Q: What is the target, and where does the binder sit?

A: The target is elongation factor 1-beta, a protein of the translation machinery, or possibly one domain of it. The binder is a nanobody, modelled against a patch of strands and neighbouring loops. Nothing here is measured: every structure and outcome is a prediction.

Q: The target sequence is: MGEVIIGFKIYPKAVETDLEQLRGEIGKGLPSQARVHMSRFEPIAFGLNALLMDIIIPEQGELADKVEEIIRSNANVENVEVLSQRRVLKL

The starting nanobody is: QVQLVESGGGLVQAGGSLRLSCAASGRTDSIKAMGWFRQAPGKERDIVAAILLETGLTYYADSVKGRFTISRDNAKNTVYLQMNSLKPEDTAVYYCNAKYKDLGSGESENSWGQGTQVTVSS

Co-folded model of the target and the binder:
């Protein structure tokens, strides 16, 4: 059973959104099969930042959509994009 | 290169409205985001509103939420800032900025307009 890493670009609701707090809220809301691999803040424009999160999940058909919906439904998230999806190579 | 020309500033009574325009020219298809900034005397230049051109998402400073609206007219490469319920603390020089990708260097670049004065009297 393999795992995938999905990279999400998360746009906050406001310029003033606390991205540290948003990162924590999203992490706590993830299903038990998911884990955060990496996260960072990326400048978008004009001092506005996006939250980038790489999330590892088992390769199950519905789980990726579930994670995206959890992120999109957060009250402090305006929008989310999937930037990448790649398999975790286990050697 | 991207050139920006602001217009629409002026003197207005508190509670009034103004609409600023920022006309972009040059390599406008490379623009990724446009925004309005303002600088009051003795203060830093602060973001007021931004629009991300690919997504259409808009963002506002807390101090202007519900009063200001940024919008875009794609046909004219123009971004607007509708300013309603103006207050004396909105008095500032307002600058348009465009963030774009320079094809030569591949790096993100900014262009600034020359600014337009907005003065709100009590």
């Amino acid at each position: 059973m393999g795992e995938v890493i999905i990279g999400f670009k998360i746009y906050p609701k406001a310029v003033e959104t606390d991205l540290e707090q948003l990162r924590g809220e999203i992490g706590k809301g993830l299903p038990s099969q998911a884990r955060v691999h990496m996260s960072r803040f990326e400048p978008i424009a004009f001092g506005l930042n996006a939250l980038l999160m790489d999330i590892i999940i088992p390769e199950q058909g519905e789980l990726a959509d579930k994670v995206e919906e959890i992120i999109r439904s957060n009250a402090n998230v305006e929008n989310v994009e999937v930037l990448s999806q790649r398999r975790v190579l286990k050697l | 290169q991207v050139q920006l020309v602001e217009s629409g500033g002026g003197l207005v009574q508190a509670g009034g409205s103004l609409r600023l325009s920022c006309a972009a020219s040059g390599r406008t298809d490379s623009i990724k985001a446009m925004g309005w900034f303002r600088q009051a005397p003795g203060k830093e230049r602060d973001i007021v509103a931004a629009i991300l051109l690919e997504t259409g998402l808009t963002y506002y400073a807390d101090s202007v939420k519900g009063r200001f609206t940024i919008s875009r007219d794609n046909a004219k490469n123009t971004v607007y800032l509708q300013m309603n319920s103006l207050k004396p603390e909105d008095t500032a020089v307002y600058y348009c900025n465009a963030k774009y990708k320079d094809l030569g260097s591949g790096e993100s670049e900014n262009s600034w307009g020359q600014g337009t004065q907005v003065t709100v009297s009590s």

How do they meet?

A: Numbering runs sequentially along each chain, with no antibody scheme. The target's loop residue Phe46 lies against binder Ala33, Phe37, Ile47, Ala50, Asn97 and Lys99. The binder's CDR2 covers target Tyr11 and the stretch from Pro12 to Ala14.

Q: Rate binder Gly35 to Phe, in CDR1: helps, hurts, or neutral?

A: It hurts predicted binding. Gly35 only grazes target Phe46, and the mutant has no reliable modelled placement. A rigid ring may be hard to fit there.

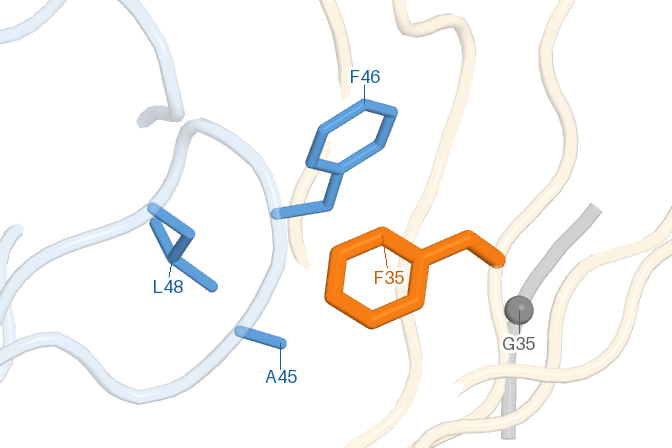
Gly35 to Phe near target Ala45, Phe46 and Leu48, with the old side chain gray, the new one orange and target residues blue. Throughout, dashed lines are the polar contacts of just the one model drawn; the text goes by what most predictions agree on, which may be fewer bonds.

Q: Assess whether Gly35 to Val with Asn97 to Phe damages binding.

A: It does; predicted binding suffers. Asn97, in CDR3, originally rests against target Phe46, and the mutant's docking is uncertain. A branched valine and a new ring might crowd that residue, but either could be responsible.

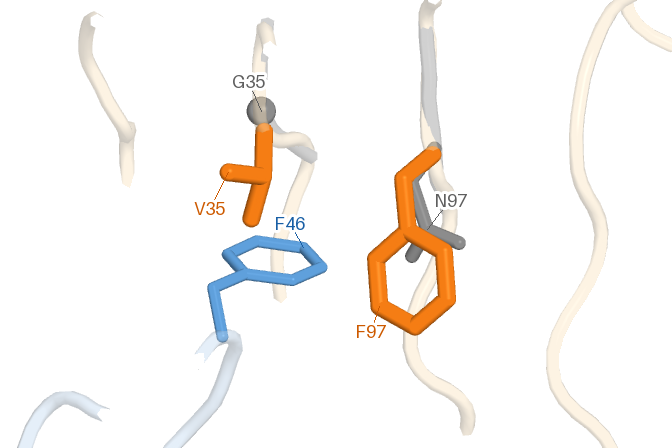
Asn97 to Phe and Gly35 to Val near target Phe46, overlaid on the earlier pose.

Q: Is the mutant with Leu52 to Phe and Tyr59 to Arg tighter or looser than the working design?

A: Looser, by prediction. In CDR2, Leu52 touches target Tyr11 and Ile44, while Tyr59 hydrogen-bonds to the backbone of target Pro12 and lies against Lys13, Ala14 and Leu48. Altering both well-connected residues leaves no dependable arrangement to inspect.

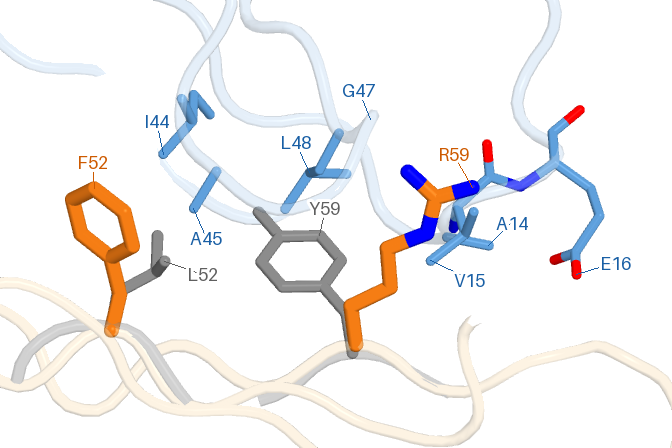
Tyr59 to Arg and Leu52 to Phe, overlaid on the earlier pose, with target Ala14, Val15, Ile44 and Leu48.

Q: With Gly35 to Arg, does the nanobody hold on as well as before?

A: No, it is expected to hold on less well. The model cannot place it with confidence. Burying a charge beside the hydrophobic ring of target Phe46 is plausibly costly.

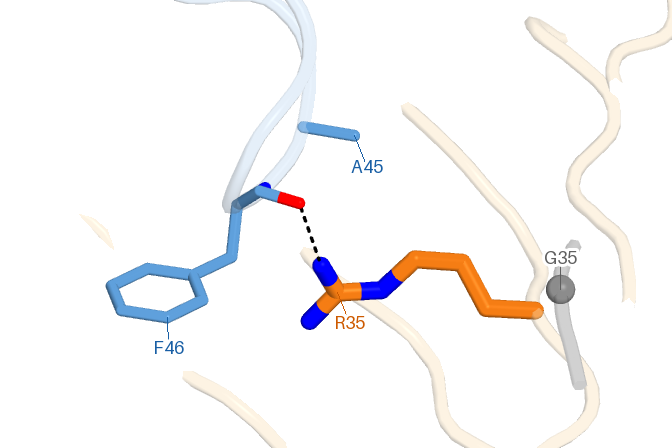
Gly35 to Arg beside target Ala45 and Phe46.

Q: Characterise the effect of Gly35 to Asn with Thr55 to Tyr.

A: Unfavourable: computed binding suffers. Thr55, in CDR2, only brushes target Tyr11 and Glu81, and no firm binding mode emerges for the mutant. A polar amide near target Phe46 or a bulky ring at 55 could be the cause.

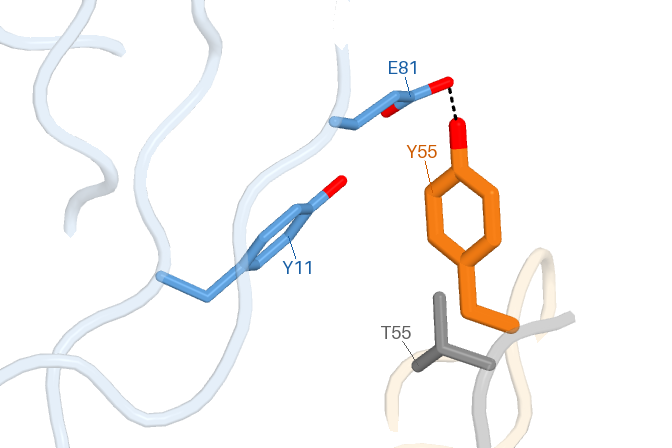
Thr55 to Tyr beside target Tyr11 and Glu81.

Q: How does Leu57 to Gln with Tyr59 to Met look?

A: Poor; predicted binding deteriorates. Leu57, also in CDR2, rests on target Tyr11 and Asn79. Glutamine makes that surface more polar, and methionine lacks tyrosine's ring and hydroxyl. Either might matter, but the mutant's position is too uncertain to tell.

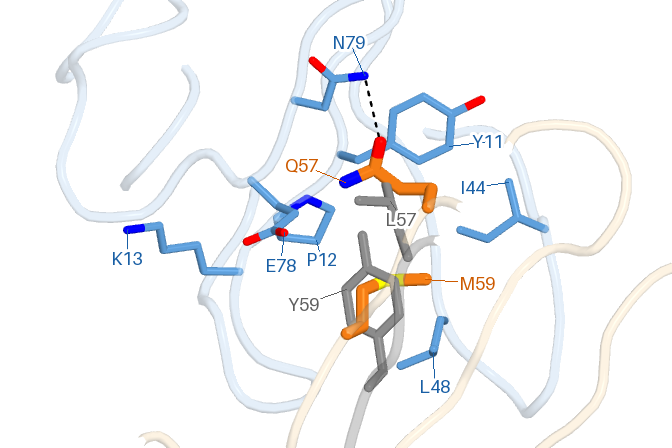
Tyr59 to Met and Leu57 to Gln among target Tyr11, Pro12, Lys13, Leu48 and Asn79.

Q: Rate Lys99 to His, in CDR3: helps, hurts, or neutral?

A: It helps, in the model, and His99 joins the working design. Lysine hydrogen-bonds to the backbone of target Ile44 and touches Ala45 and Phe46. Histidine keeps the packing but loses the bond, so the contacts don't explain the gain. Perhaps a compact, mostly uncharged side chain suits this nonpolar spot.

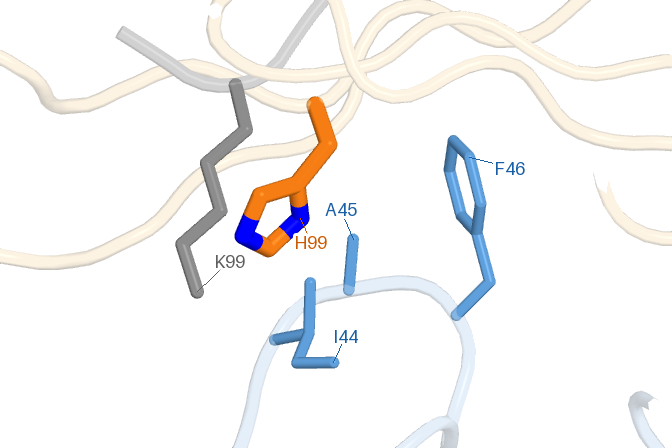
Lys99 to His beside target Ile44, Ala45 and Phe46.

Q: Does Ala50 to Glu with Leu52 to Trp damage binding?

A: It does; predicted binding suffers badly. Ala50, in CDR2, sits against target Phe46, and Leu52 against target Tyr11 and Ile44. The mutant finds no convincing fit. A buried carboxylate and an oversized ring are both suspects.

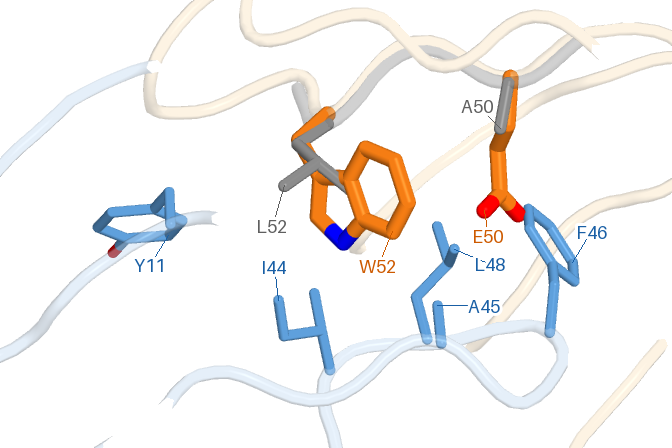
Leu52 to Trp and Ala50 to Glu, overlaid on the earlier pose, with target Tyr11, Ile44 and Phe46.

Q: Does Tyr59 to Ile with His99 to Ala make a tighter or a looser binder?

A: Neither; predicted affinity roughly matches the working design, which keeps Tyr59 and His99. Ile59 gives up the hydrogen bond to target Pro12 and packing on Pro12 and Lys13, but retains Ala14 and Leu48 and reaches Val15. Ala99 touches target Phe46 but no longer Ala45.

New contacts elsewhere may compensate. Binder Lys32 hydrogen-bonds to the backbone of target Ile44, binder Ile47 meets target Leu48, and binder Tyr60 makes a backbone-to-backbone hydrogen bond with target Val15.

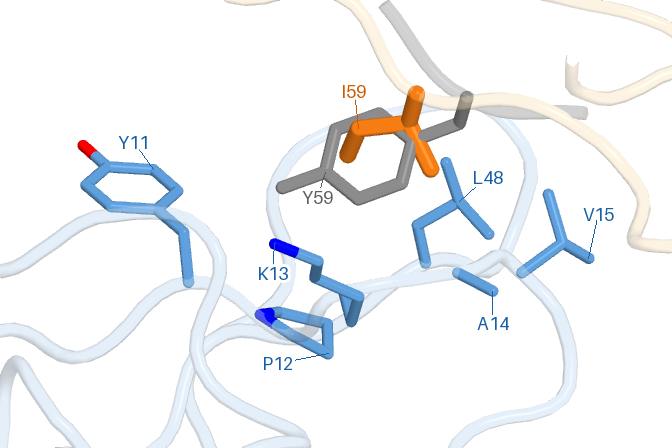
Tyr59 to Ile among target Pro12, Lys13, Ala14, Val15 and Leu48.

Q: With Tyr59 to Arg alone, does the nanobody hold on as well?

A: No, its predicted hold is far weaker, with no trustworthy docking. Arginine replaces a ring that lies along target Pro12 to Ala14 and Leu48. Its charge probably suits that largely nonpolar surface poorly, especially near target Lys13.

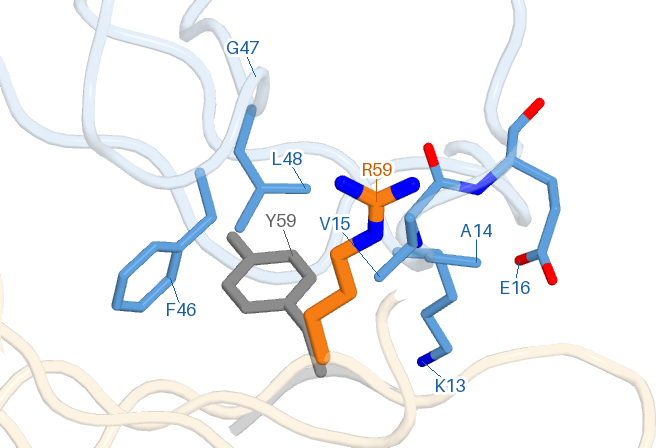
Tyr59 to Arg, overlaid on the earlier pose, near target Lys13, Ala14, Val15 and Leu48.

Q: Characterise the effect of Ala33 to Glu, in CDR1.

A: Strongly unfavourable: computed binding drops sharply. Alanine's methyl group touches target Phe46, whereas the mutant has no settled placement. Glutamate likely brings too much bulk and charge to a close, hydrophobic contact.

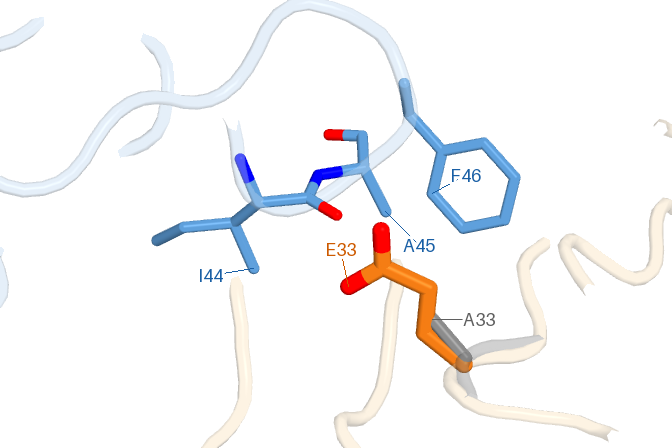
Ala33 to Glu, overlaid on the earlier pose, near target Ile44, Ala45 and Phe46.

Q: How does Tyr59 to Phe with Asn110 to Val look?

A: Poor; predicted binding declines. Phenylalanine lacks the hydroxyl for bonding to target Pro12, and Asn110, in CDR3, starts out just skimming target Phe46. The modelled complex is unreliable, and the hydroxyl cannot be singled out, since the Ile59 mutant manages without one.

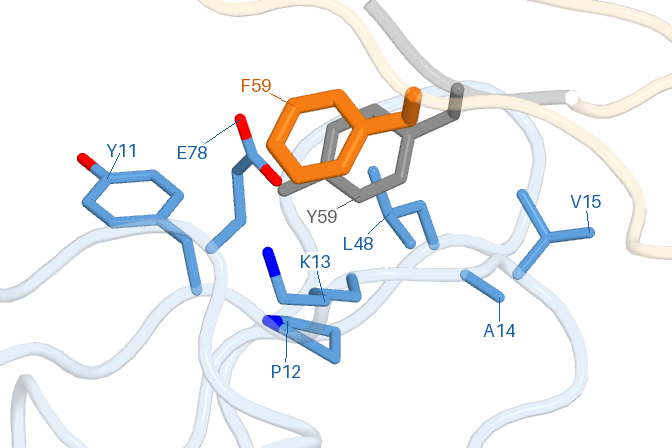
Tyr59 to Phe among target Tyr11, Pro12, Lys13, Ala14 and Leu48.

Q: Rate Tyr59 to Trp: helps, hurts, or neutral?

A: It hurts predicted binding. Tryptophan still hydrogen-bonds to the backbone of target Pro12 and touches Ala14 and Leu48, but trades packing on Pro12 and Lys13 for Tyr11. Keeping the bond is apparently not enough; the larger ring may follow this loop less closely.

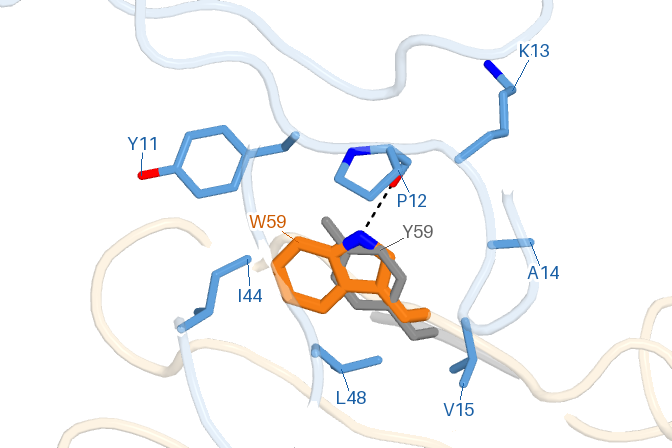
Tyr59 to Trp among target Tyr11, Pro12, Lys13, Ala14 and Leu48.

Q: Assess whether Gly35 to Met with Thr55 to Leu damages binding.

A: It doesn't; predicted binding improves greatly, and both mutations enter the working design. Where glycine and threonine hardly reach the target, Met35 now packs against its Ala45 and Phe46, and Leu55 against its Tyr11 and Glu81.

The surroundings shift too. Binder Ala33, Ile47 and Ala50 lose target Phe46, while binder Asn110 gains it. Ala33 now meets target Ala45, and Tyr59 adds target Val15.

Methionine is flexible, unbranched and nonpolar, so it may fill space that Phe, Val, Arg and Asn suit less well. Neither mutation appears alone, however, so the credit belongs to the pair.

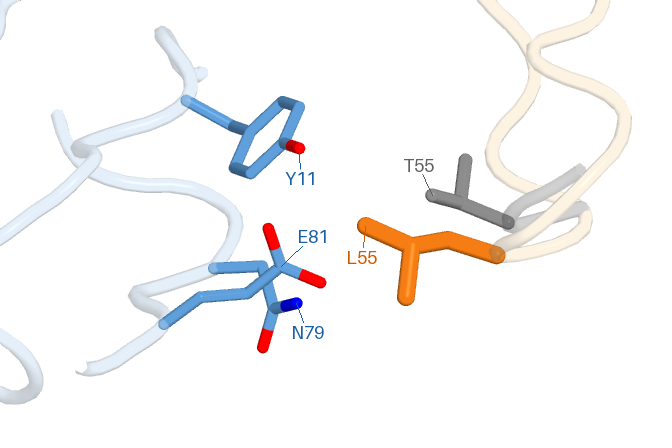
Thr55 to Leu near target Tyr11, Asn79 and Glu81.

Q: Is the mutant with Glu54 to Arg and Leu57 to Ile tighter or looser?

A: Tighter, as modelled, and both are carried forward. Glu54, in CDR2, puts a negative charge near target Glu81. Arginine turns that repulsion into a salt bridge and also hydrogen-bonds to target Tyr11. Ile57 touches target Tyr11 and Glu78, just as Leu57 does by this stage. The charge reversal is thus the likelier cause, though it is not isolated.

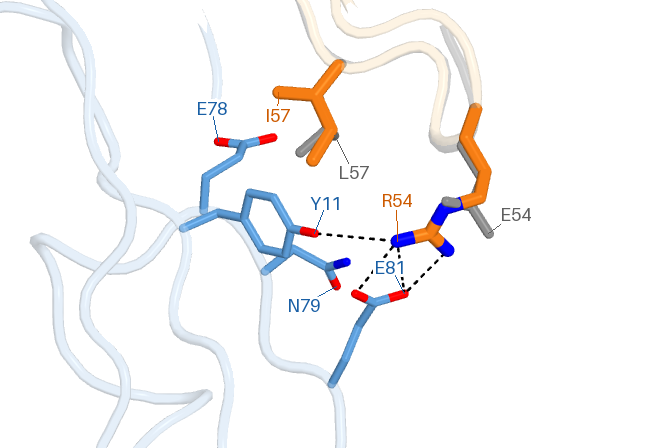
Leu57 to Ile and Glu54 to Arg with target Tyr11, Glu78, Asn79 and Glu81.

Q: With Leu52 to Trp and His99 to Phe, does the nanobody hold on as well?

A: No, it is predicted to hold on much less well. Leu52 fits against target Tyr11 and Ile44, and His99 now against target Ile44 and Ala45; the mutant yields no credible arrangement. Every mutant with a ring at 52 fares worse, suggesting limited room, although each carries another mutation.

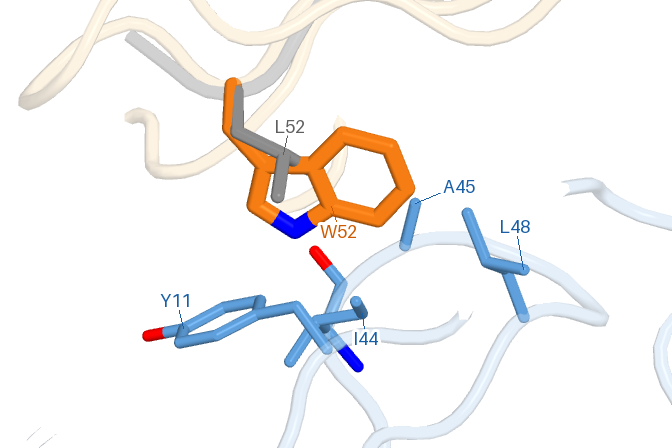
Leu52 to Trp, overlaid on the earlier pose, among target Tyr11, Ile44, Ala45 and Leu48.

Q: Which design is best overall?

A: The one carrying Met35, Arg54, Leu55, Ile57 and His99. Its predicted binding is far better than the start's, with a confidently modelled interface.

Its sequence is: QVQLVESGGGLVQAGGSLRLSCAASGRTDSIKAMMWFRQAPGKERDIVAAILLRLGITYYADSVKGRFTISRDNAKNTVYLQMNSLKPEDTAVYYCNAHYKDLGSGESENSWGQGTQVTVSS

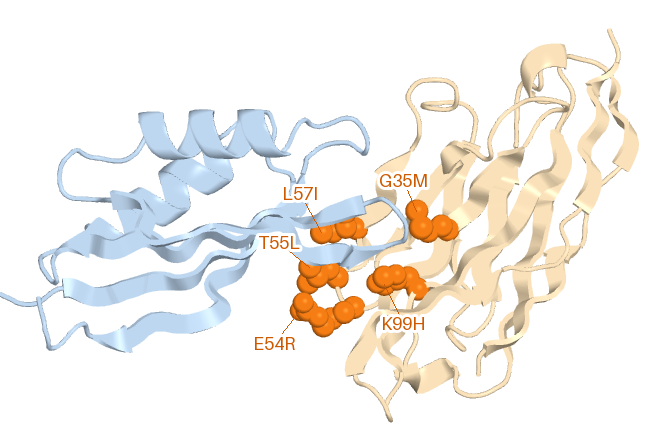
The whole final complex, with the target pale blue, the binder pale orange and side chains that differ from the start as orange spheres.

Q: What does this target want from a binder?

A: The predictions favour mostly nonpolar cover for target Ile44, Ala45 and Phe46. On the binder, that means a small Ala33, a flexible Met35 and histidine over lysine at 99, with Asn110 and framework Phe37 and Trp112 also meeting target Phe46.

Around target Tyr11, they favour medium aliphatic side chains at binder positions 52, 55 and 57, plus Arg54 to pair with target Glu81. Along target Pro12 to Val15, binder Tyr59 combines packing with a backbone hydrogen bond; only isoleucine, alongside Ala99, keeps pace.

They disfavour Glu at 33, Phe or Arg at 35, and Arg or Trp at 59. Glu at 50 and rings at 52 also look risky, though that evidence comes only from paired mutations.